Designing a small helical binder for an archaeal cobalt chelatase

The site on this archaeal cobalt chelatase poses a mixed chemical problem. A loop rich in cysteine, glycine and proline offers exposed backbone and few large side chains to grip, while the neighboring strands carry lysines, an arginine and a tryptophan. An 88-residue minibinder has to meet both surfaces at once. All structures and binding outcomes here are computational estimates, and none has been measured.

Target sequence: MIPKVTICNGCCCGRIEIGNKPVPLDELKRAWVEQDLQGAVKLSSTYCLGPCSMNNVALLTIEGKRVWLGKLDDKIHYDAIVEWGVKISQNPDDSDLPDILKPLRFVPN

Starting binder: MSEEEAREFVRRYYKDSGPEGTLNFFRYYFGLYWEDKPEDDKEAFEEYLLSYGFPSIYKIFFEEPNSEEQREVAKRLVKIADEVVAEN

In silico complex, binder last:
Amino acid sequence: MIPKVTICNGCCCGRIEIGNKPVPLDELKRAWVEQDLQGAVKLSSTYCLGPCSMNNVALLTIEGKRVWLGKLDDKIHYDAIVEWGVKISQNPDDSDLPDILKPLRFVPN
Amino acid sequence: MSEEEAREFVRRYYKDSGPEGTLNFFRYYFGLYWEDKPEDDKEAFEEYLLSYGFPSIYKIFFEEPNSEEQREVAKRLVKIADEVVAEN
Repeated sequence: MIPKVTICNGCCCGRIEIGNKPVPLDELKRAWVEQDLQGAVKLSSTYCLGPCSMNNVALLTIEGKRVWLGKLDDKIHYDAIVEWGVKISQNPDDSDLPDILKPLRFVPN
Repeated sequence: MSEEEAREFVRRYYKDSGPEGTLNFFRYYFGLYWEDKPEDDKEAFEEYLLSYGFPSIYKIFFEEPNSEEQREVAKRLVKIADEVVAEN
């Protein structure tokens, strides 16, 4: 299946009223169009991905592999997700995370 | 799915995500009819179950869909979530 980026926004993610960081979903959607990613990488959004204690959360899927990212608290992290999408759209075999995202990876338990 | 399996699912979720996270998650996914959830939400929940290892729940909602069973399980999960959070 094609690679997918899933962004949560609503449950805990993006709730600035309780101290959580905003989720730039509209900016991500615009970047997907500007970088012509829609045919190569799916951008999906949901109210809740599940692990709310790790907010803000994103899930990257490629070739049956799942990379969970948590504590996304700055626009640069989401910009790096766009970089990941561009990179795999050009070369699906090169799916390494941008360096800024590597410490944000967590293992489901 | 047995009562014990449902409680284990909710308690494991509670342990990971705390009281507010538990209510938000279970009420969102199961407080309305499952068949009416947006496809992106169903896909996200599927990925969650596969990542966190809940094969009995996965089977009910994704392998052998039975609307009556799904509704019964969903109602039970919401009730258990309310109970677990109230117990602190």

The binder's first two helices lie against the target loop running from Y47 to S53 and reach target C11 and R15. Its third helix crosses the strands, meeting target K4, K42, T46, R66 and W68. Each variant is built on the current lead, the best design so far, and compared with it. Swaps always refer to binder residues.

In the D16K variant, predicted recognition of the target is far poorer than in the starting design. This helix 1 position hydrogen bonds to target S53 through its backbone, and still does as lysine. Binder Y48 loses its packing on target P51, but new bonds form to target P108 and N109, so the contacts do not readily explain the drop.

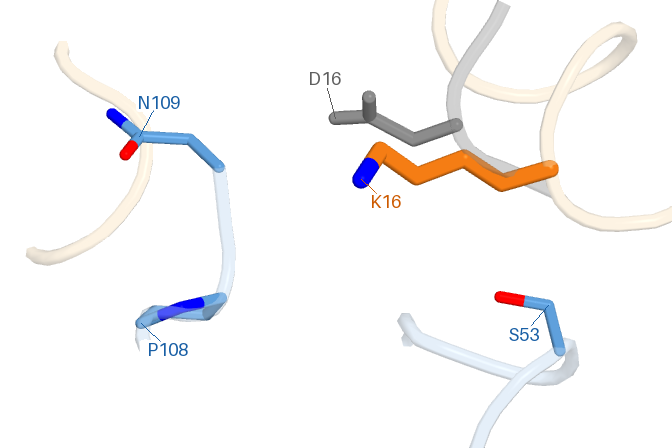
D16K near target S53, P108 and N109, with the old side chain in gray, the new one in orange and target residues in blue. Dashes in these pictures mark polar contacts in a single prediction; the text goes by what most predictions agree on, which may be fewer bonds.

For S51F, the model gives severely impaired binding. The helix 3 serine hydrogen bonds to target W68 and rests against W68 and P108. Phenylalanine is much larger and cannot make that bond, which may be why no reliable bound structure emerges.

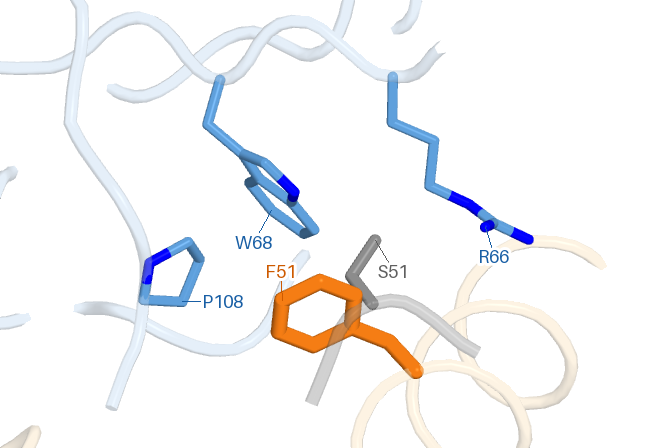
S51F with target R66, W68 and P108.

The modeled complex suggests that R12L+Y28H+Y48Q loosens binding. Binder L12 gains packing on target N109, and H28 still lies against target Y47. Glutamine at binder position 48 trades ring packing on target G50 and P51 for hydrogen bonds to the backbone of target C48 and L49. Binder Y13 and F25 also lose contacts with G50, so poorer coverage of that glycine is a plausible cost.

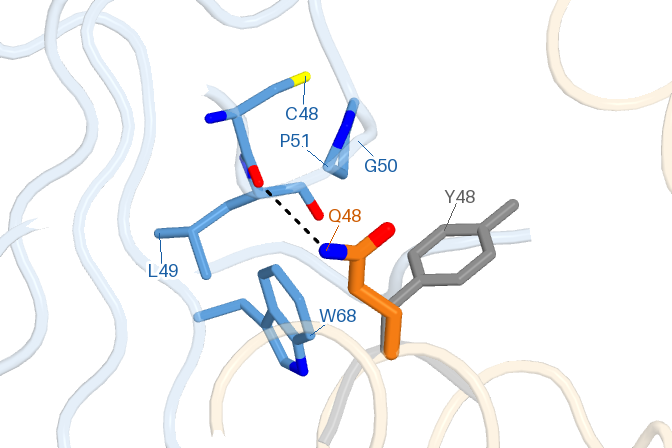
Y48Q beside target C48, L49, G50, P51 and W68.

In silico, R12S+Y13L+S51Y should lower affinity. Binder position 12 remains peripheral. L13 still touches target G50 but lacks the hydroxyl to bond with its backbone, while binder Y51 lies across target R66, W68 and P108 without serine's bond to W68. Either lost bond could matter.

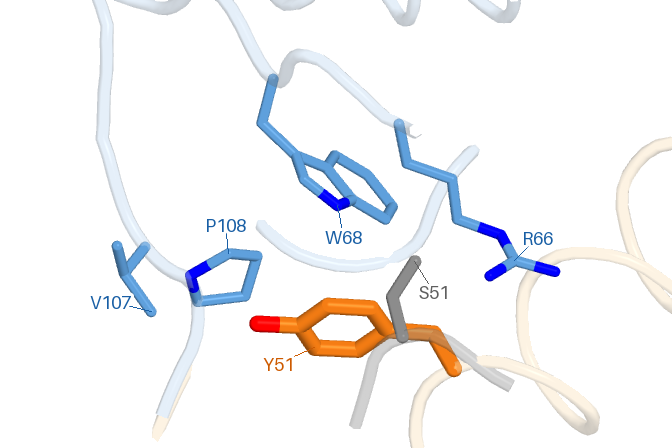
S51Y with target R66, W68, V107 and P108.

With S17N+G21R+Y28W, predicted recognition is about equal to the current lead's. Binder N17 bonds to the backbone of target C52 and S53, where serine bonded to G50. Binder R21 reaches target C12 and C52, and W28 keeps a ring against target Y47. The added contacts bring no clear gain, and the starting design stays.

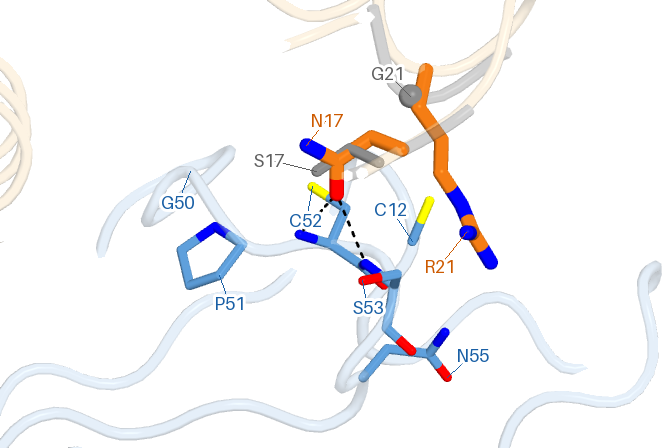
S17N and G21R near target C12, G50, P51, C52, S53 and N55.

The model's verdict on E47N is essentially unaltered binding. Asparagine keeps this helix 3 position against target L59 and R66 but gives up the salt bridge to R66, and binder E43 loses its bridge to target K42. A charge at binder position 47 appears dispensable, though the swap is not adopted.

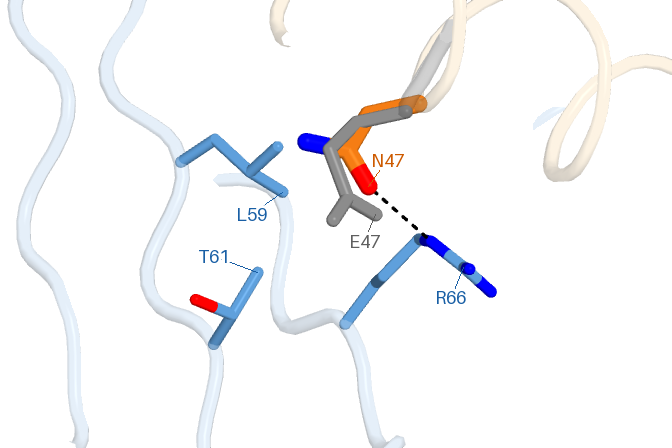
E47N facing target L59, T61 and R66.

Modeling suggests that S17N+N24R+E47S tightens binding. Binder N17 again bonds to the backbone of target C52 and S53, and packs on P51 and C52. In helix 2, R24 lies along target C11 and R15, despite the like charge and the loss of binder E20's salt bridge to R15. Binder S47 only grazes target L59, R66 and W68. No swap can be credited alone, and all three carry forward as the current lead.

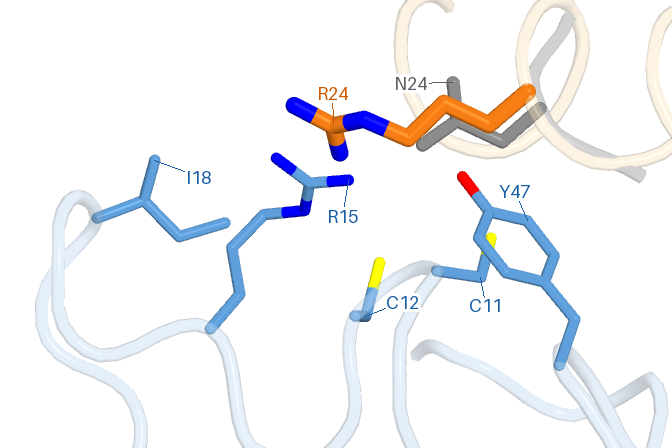
N24R near target C11, C12, R15, I18 and Y47.

D41A+Y48Q is computed to lower affinity sharply, and the complex can no longer be modeled with confidence. In helix 3, alanine removes the group that bonds to target T46, and glutamine removes the ring covering target G50 and P51. Y48Q has now appeared in two weaker variants, though never alone.

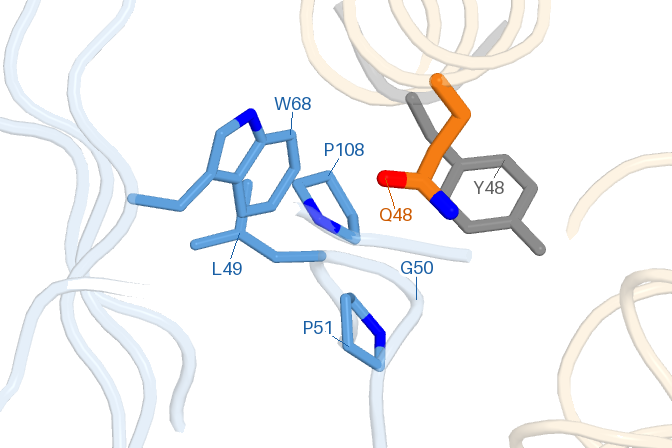
Y48Q with target L49, G50, P51, W68 and P108.

In the F25N+Y29F+E43H variant, modeled recognition is much poorer. Binder N25 hardly reaches the loop where phenylalanine covered target C48 and G50. F29 loses tyrosine's hydrogen bonds to target T46 and the C48 backbone. H43 bonds to target T6 but gives up salt bridges to target K4 and K42. Binder Y13 also leaves G50, so the damage looks widely spread.

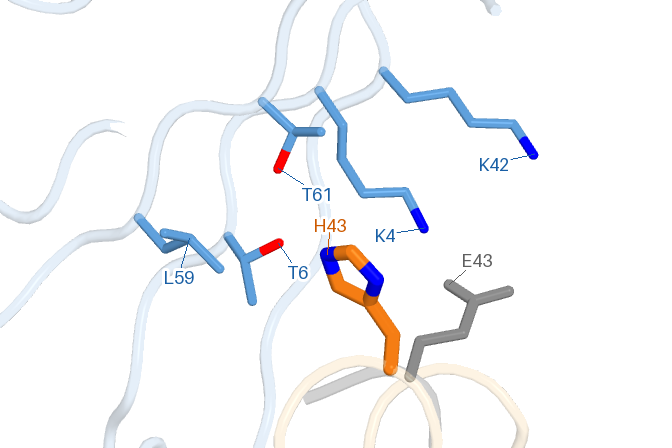
E43H among target K4, T6, K42, L59 and T61.

For F25A+Y52R, the prediction is heavily impaired binding, with no dependable placement on the target. Binder F25 had covered target C48 and G50, and binder Y52 had rested on target P51 and P108. Flat rings suit glycine and proline surfaces, and a methyl group and a flexible charged chain are probably poor substitutes.

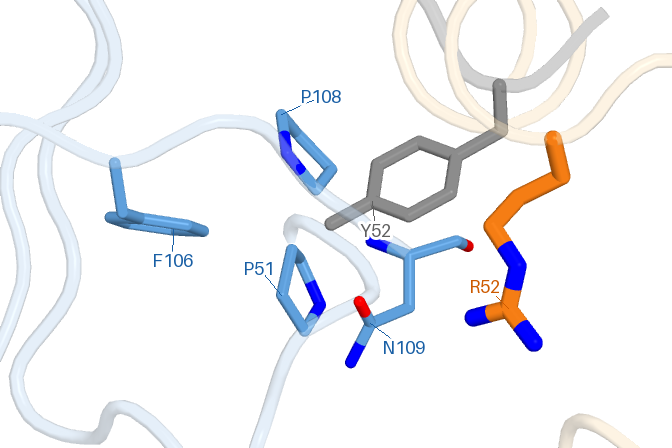
Y52R near target P51, F106, P108 and N109.

The model suggests that Y13W+F25L+E43D greatly loosens binding. Binder W13 packs on target C48 and G50 without tyrosine's backbone bond, and L25 reaches C48 but no longer G50. The shorter D43 keeps the bridge to target K4 and loses the one to K42. Similar chemistry may not be enough when shape and reach change.

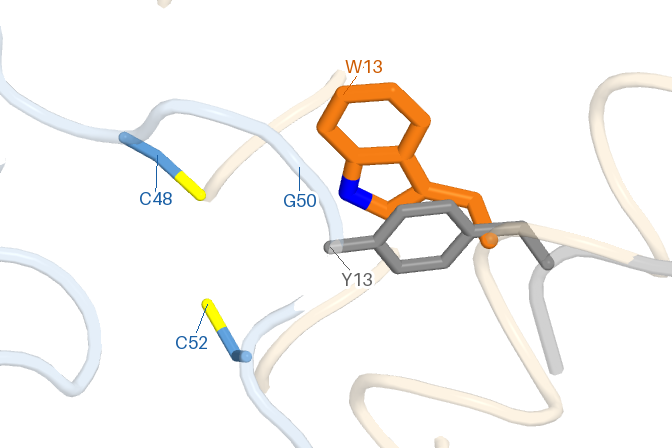
Y13W against target C48, G50 and C52.

In silico, D16E+E43D+S51Q should reduce affinity substantially. Binder E16 keeps the backbone bond to target S53, and Q51 still bonds to target W68, although it no longer packs against that ring. D43 again bridges only to target K4. These losses look modest and only partly account for the result.

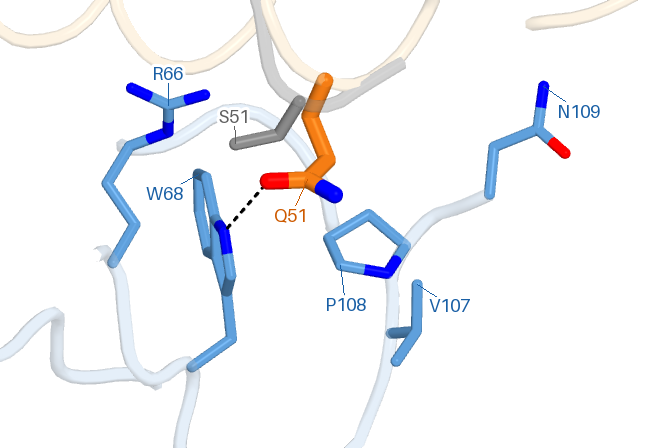
S51Q with target R66, W68, V107, P108 and N109.

With S51D, predicted recognition improves. Aspartate keeps serine's hydrogen bond to target W68 and its packing on W68 and P108, and adds a salt bridge to target R66. This swap stands alone, so the credit is its own. A short acid seems to serve both the tryptophan and the arginine in a way that the bulkier, neutral replacements cannot. It joins the current lead.

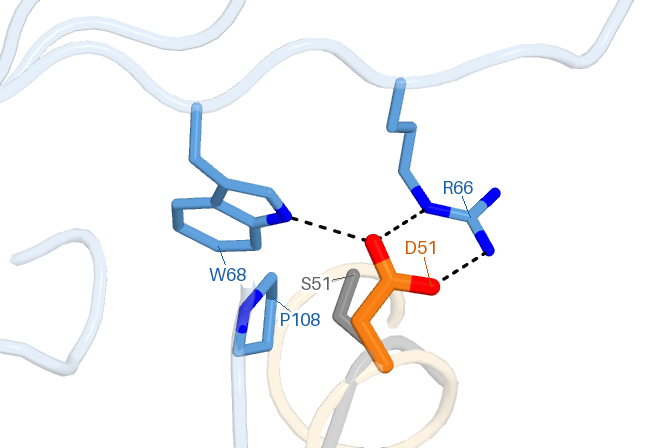
S51D facing target R66, W68 and P108.

The model returns impaired binding for A6L+S47E. Binder position 6 makes no lasting target contact either way. E47 packs on target L59 and R66 and forms salt bridges to K4 and R66, which looks favorable. It may compete with binder D51 for that arginine, or L6 may disturb the binder's fold, but the contacts do not settle it.

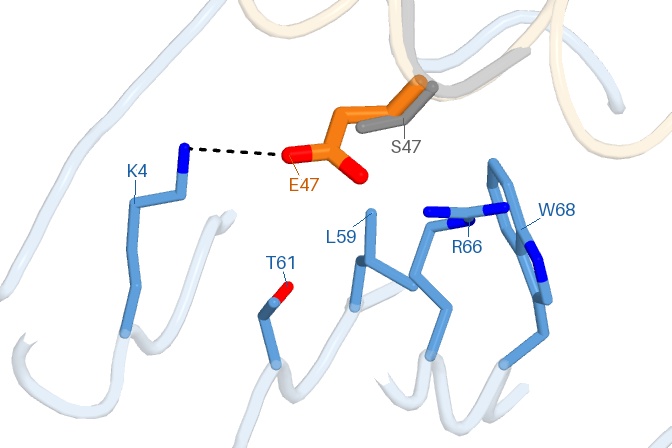
S47E near target K4, L59, T61, R66 and W68.

The modeled complex suggests that G21A+K42R strengthens binding. In helix 2, glycine only brushed target C11, whereas alanine's methyl rests on target C52. Alanine also generally stabilizes helices better than glycine. Binder position 42 stays clear of the target, so A21 is the likelier contributor, though it is not tested alone. Both swaps enter the current lead.

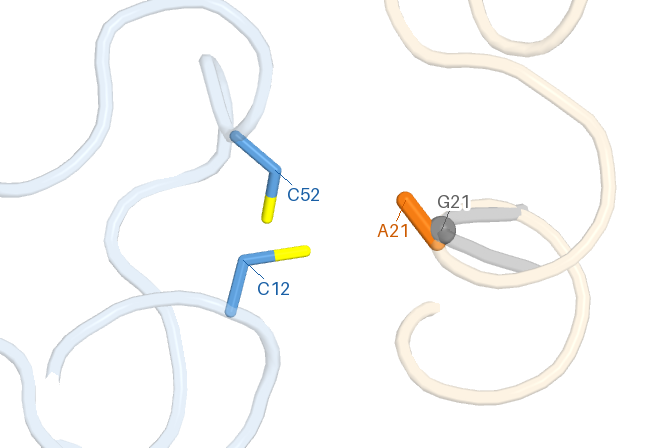
G21A beside target C12 and C52.

Y13M+A21K+Y52W is expected to lower affinity steeply. Binder K21 reaches target C12 and C52, and binder W52 adds target W68 and F106 to its two proline contacts. M13, however, scarcely touches target G50 and loses the backbone bond. Broader contact elsewhere may not make up for that tyrosine.

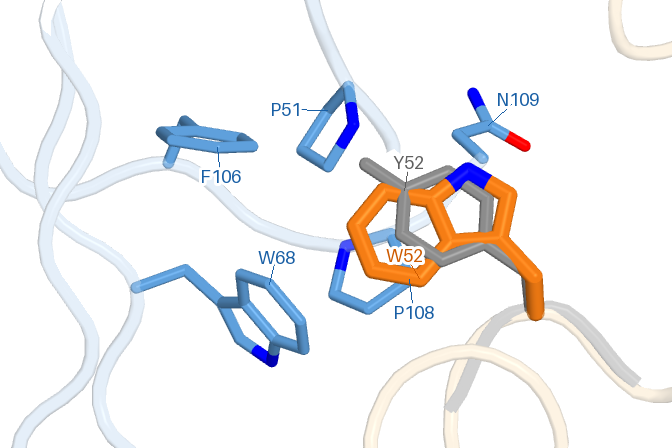
Y52W with target P51, W68, F106, P108 and N109.

In the D16K+W34S variant, computed recognition is poorer than in the current lead. Binder K16 keeps its backbone bond to target S53 and adds contacts with target N109, while binder Y52 slips off target P51. Binder position 34 sits in a loop with no steady target contact. Both D16K variants lose some packing on P51, a possible common cause.

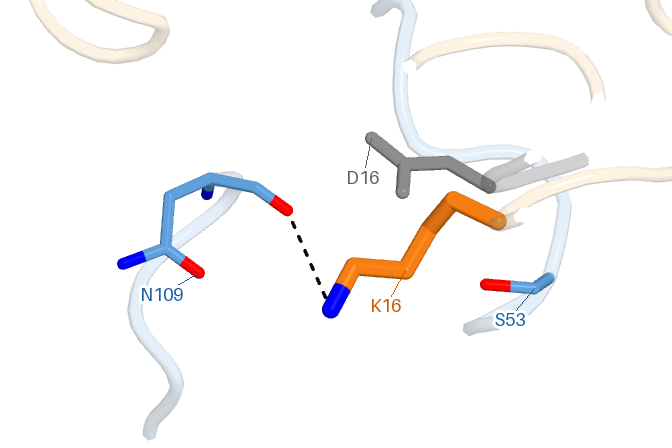
D16K near target S53 and N109.

The best design overall carries S17N+G21A+N24R+K42R+E47S+S51D. It is predicted to bind far better than the starting design, with a confidently modeled interface.

Final binder: MSEEEAREFVRRYYKDNGPEATLRFFRYYFGLYWEDKPEDDREAFESYLLDYGFPSIYKIFFEEPNSEEQREVAKRLVKIADEVVAEN

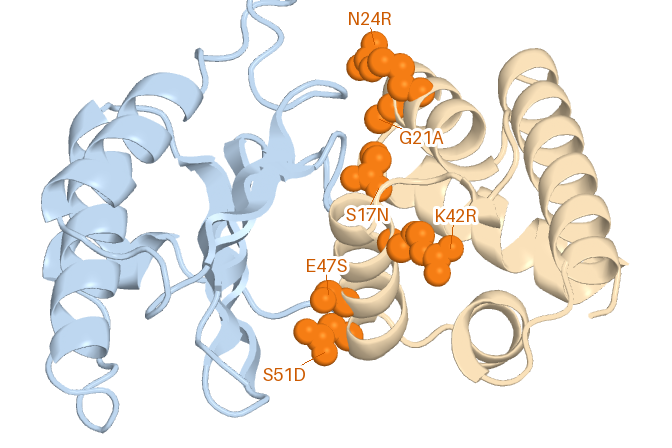
The final complex, with the target in pale blue, the binder in pale orange and side chains that differ from the start as orange spheres.

The predictions favor aromatic cover for the target's glycine and proline surface: binder Y13, F25 and Y48 around target G50, and binder Y52 on target P51 and P108. They favor polar groups that meet the loop's backbone, from binder Y13, N17 and Y29, with A21 against target C52 and R24 along target C11. Most of this evidence comes from combined swaps, so individual contributions remain uncertain.

Along the strands, they favor well-placed acids: binder D40 and the longer E43 at the target's lysines, D41 at target T46 and, most clearly, D51 between target R66 and W68. With that aspartate present, binder position 47 can stay small and neutral. The predictions argue against bulk at binder position 51, lysine at 16, and replacing the rings around target G50, even when the replacement brings new contacts.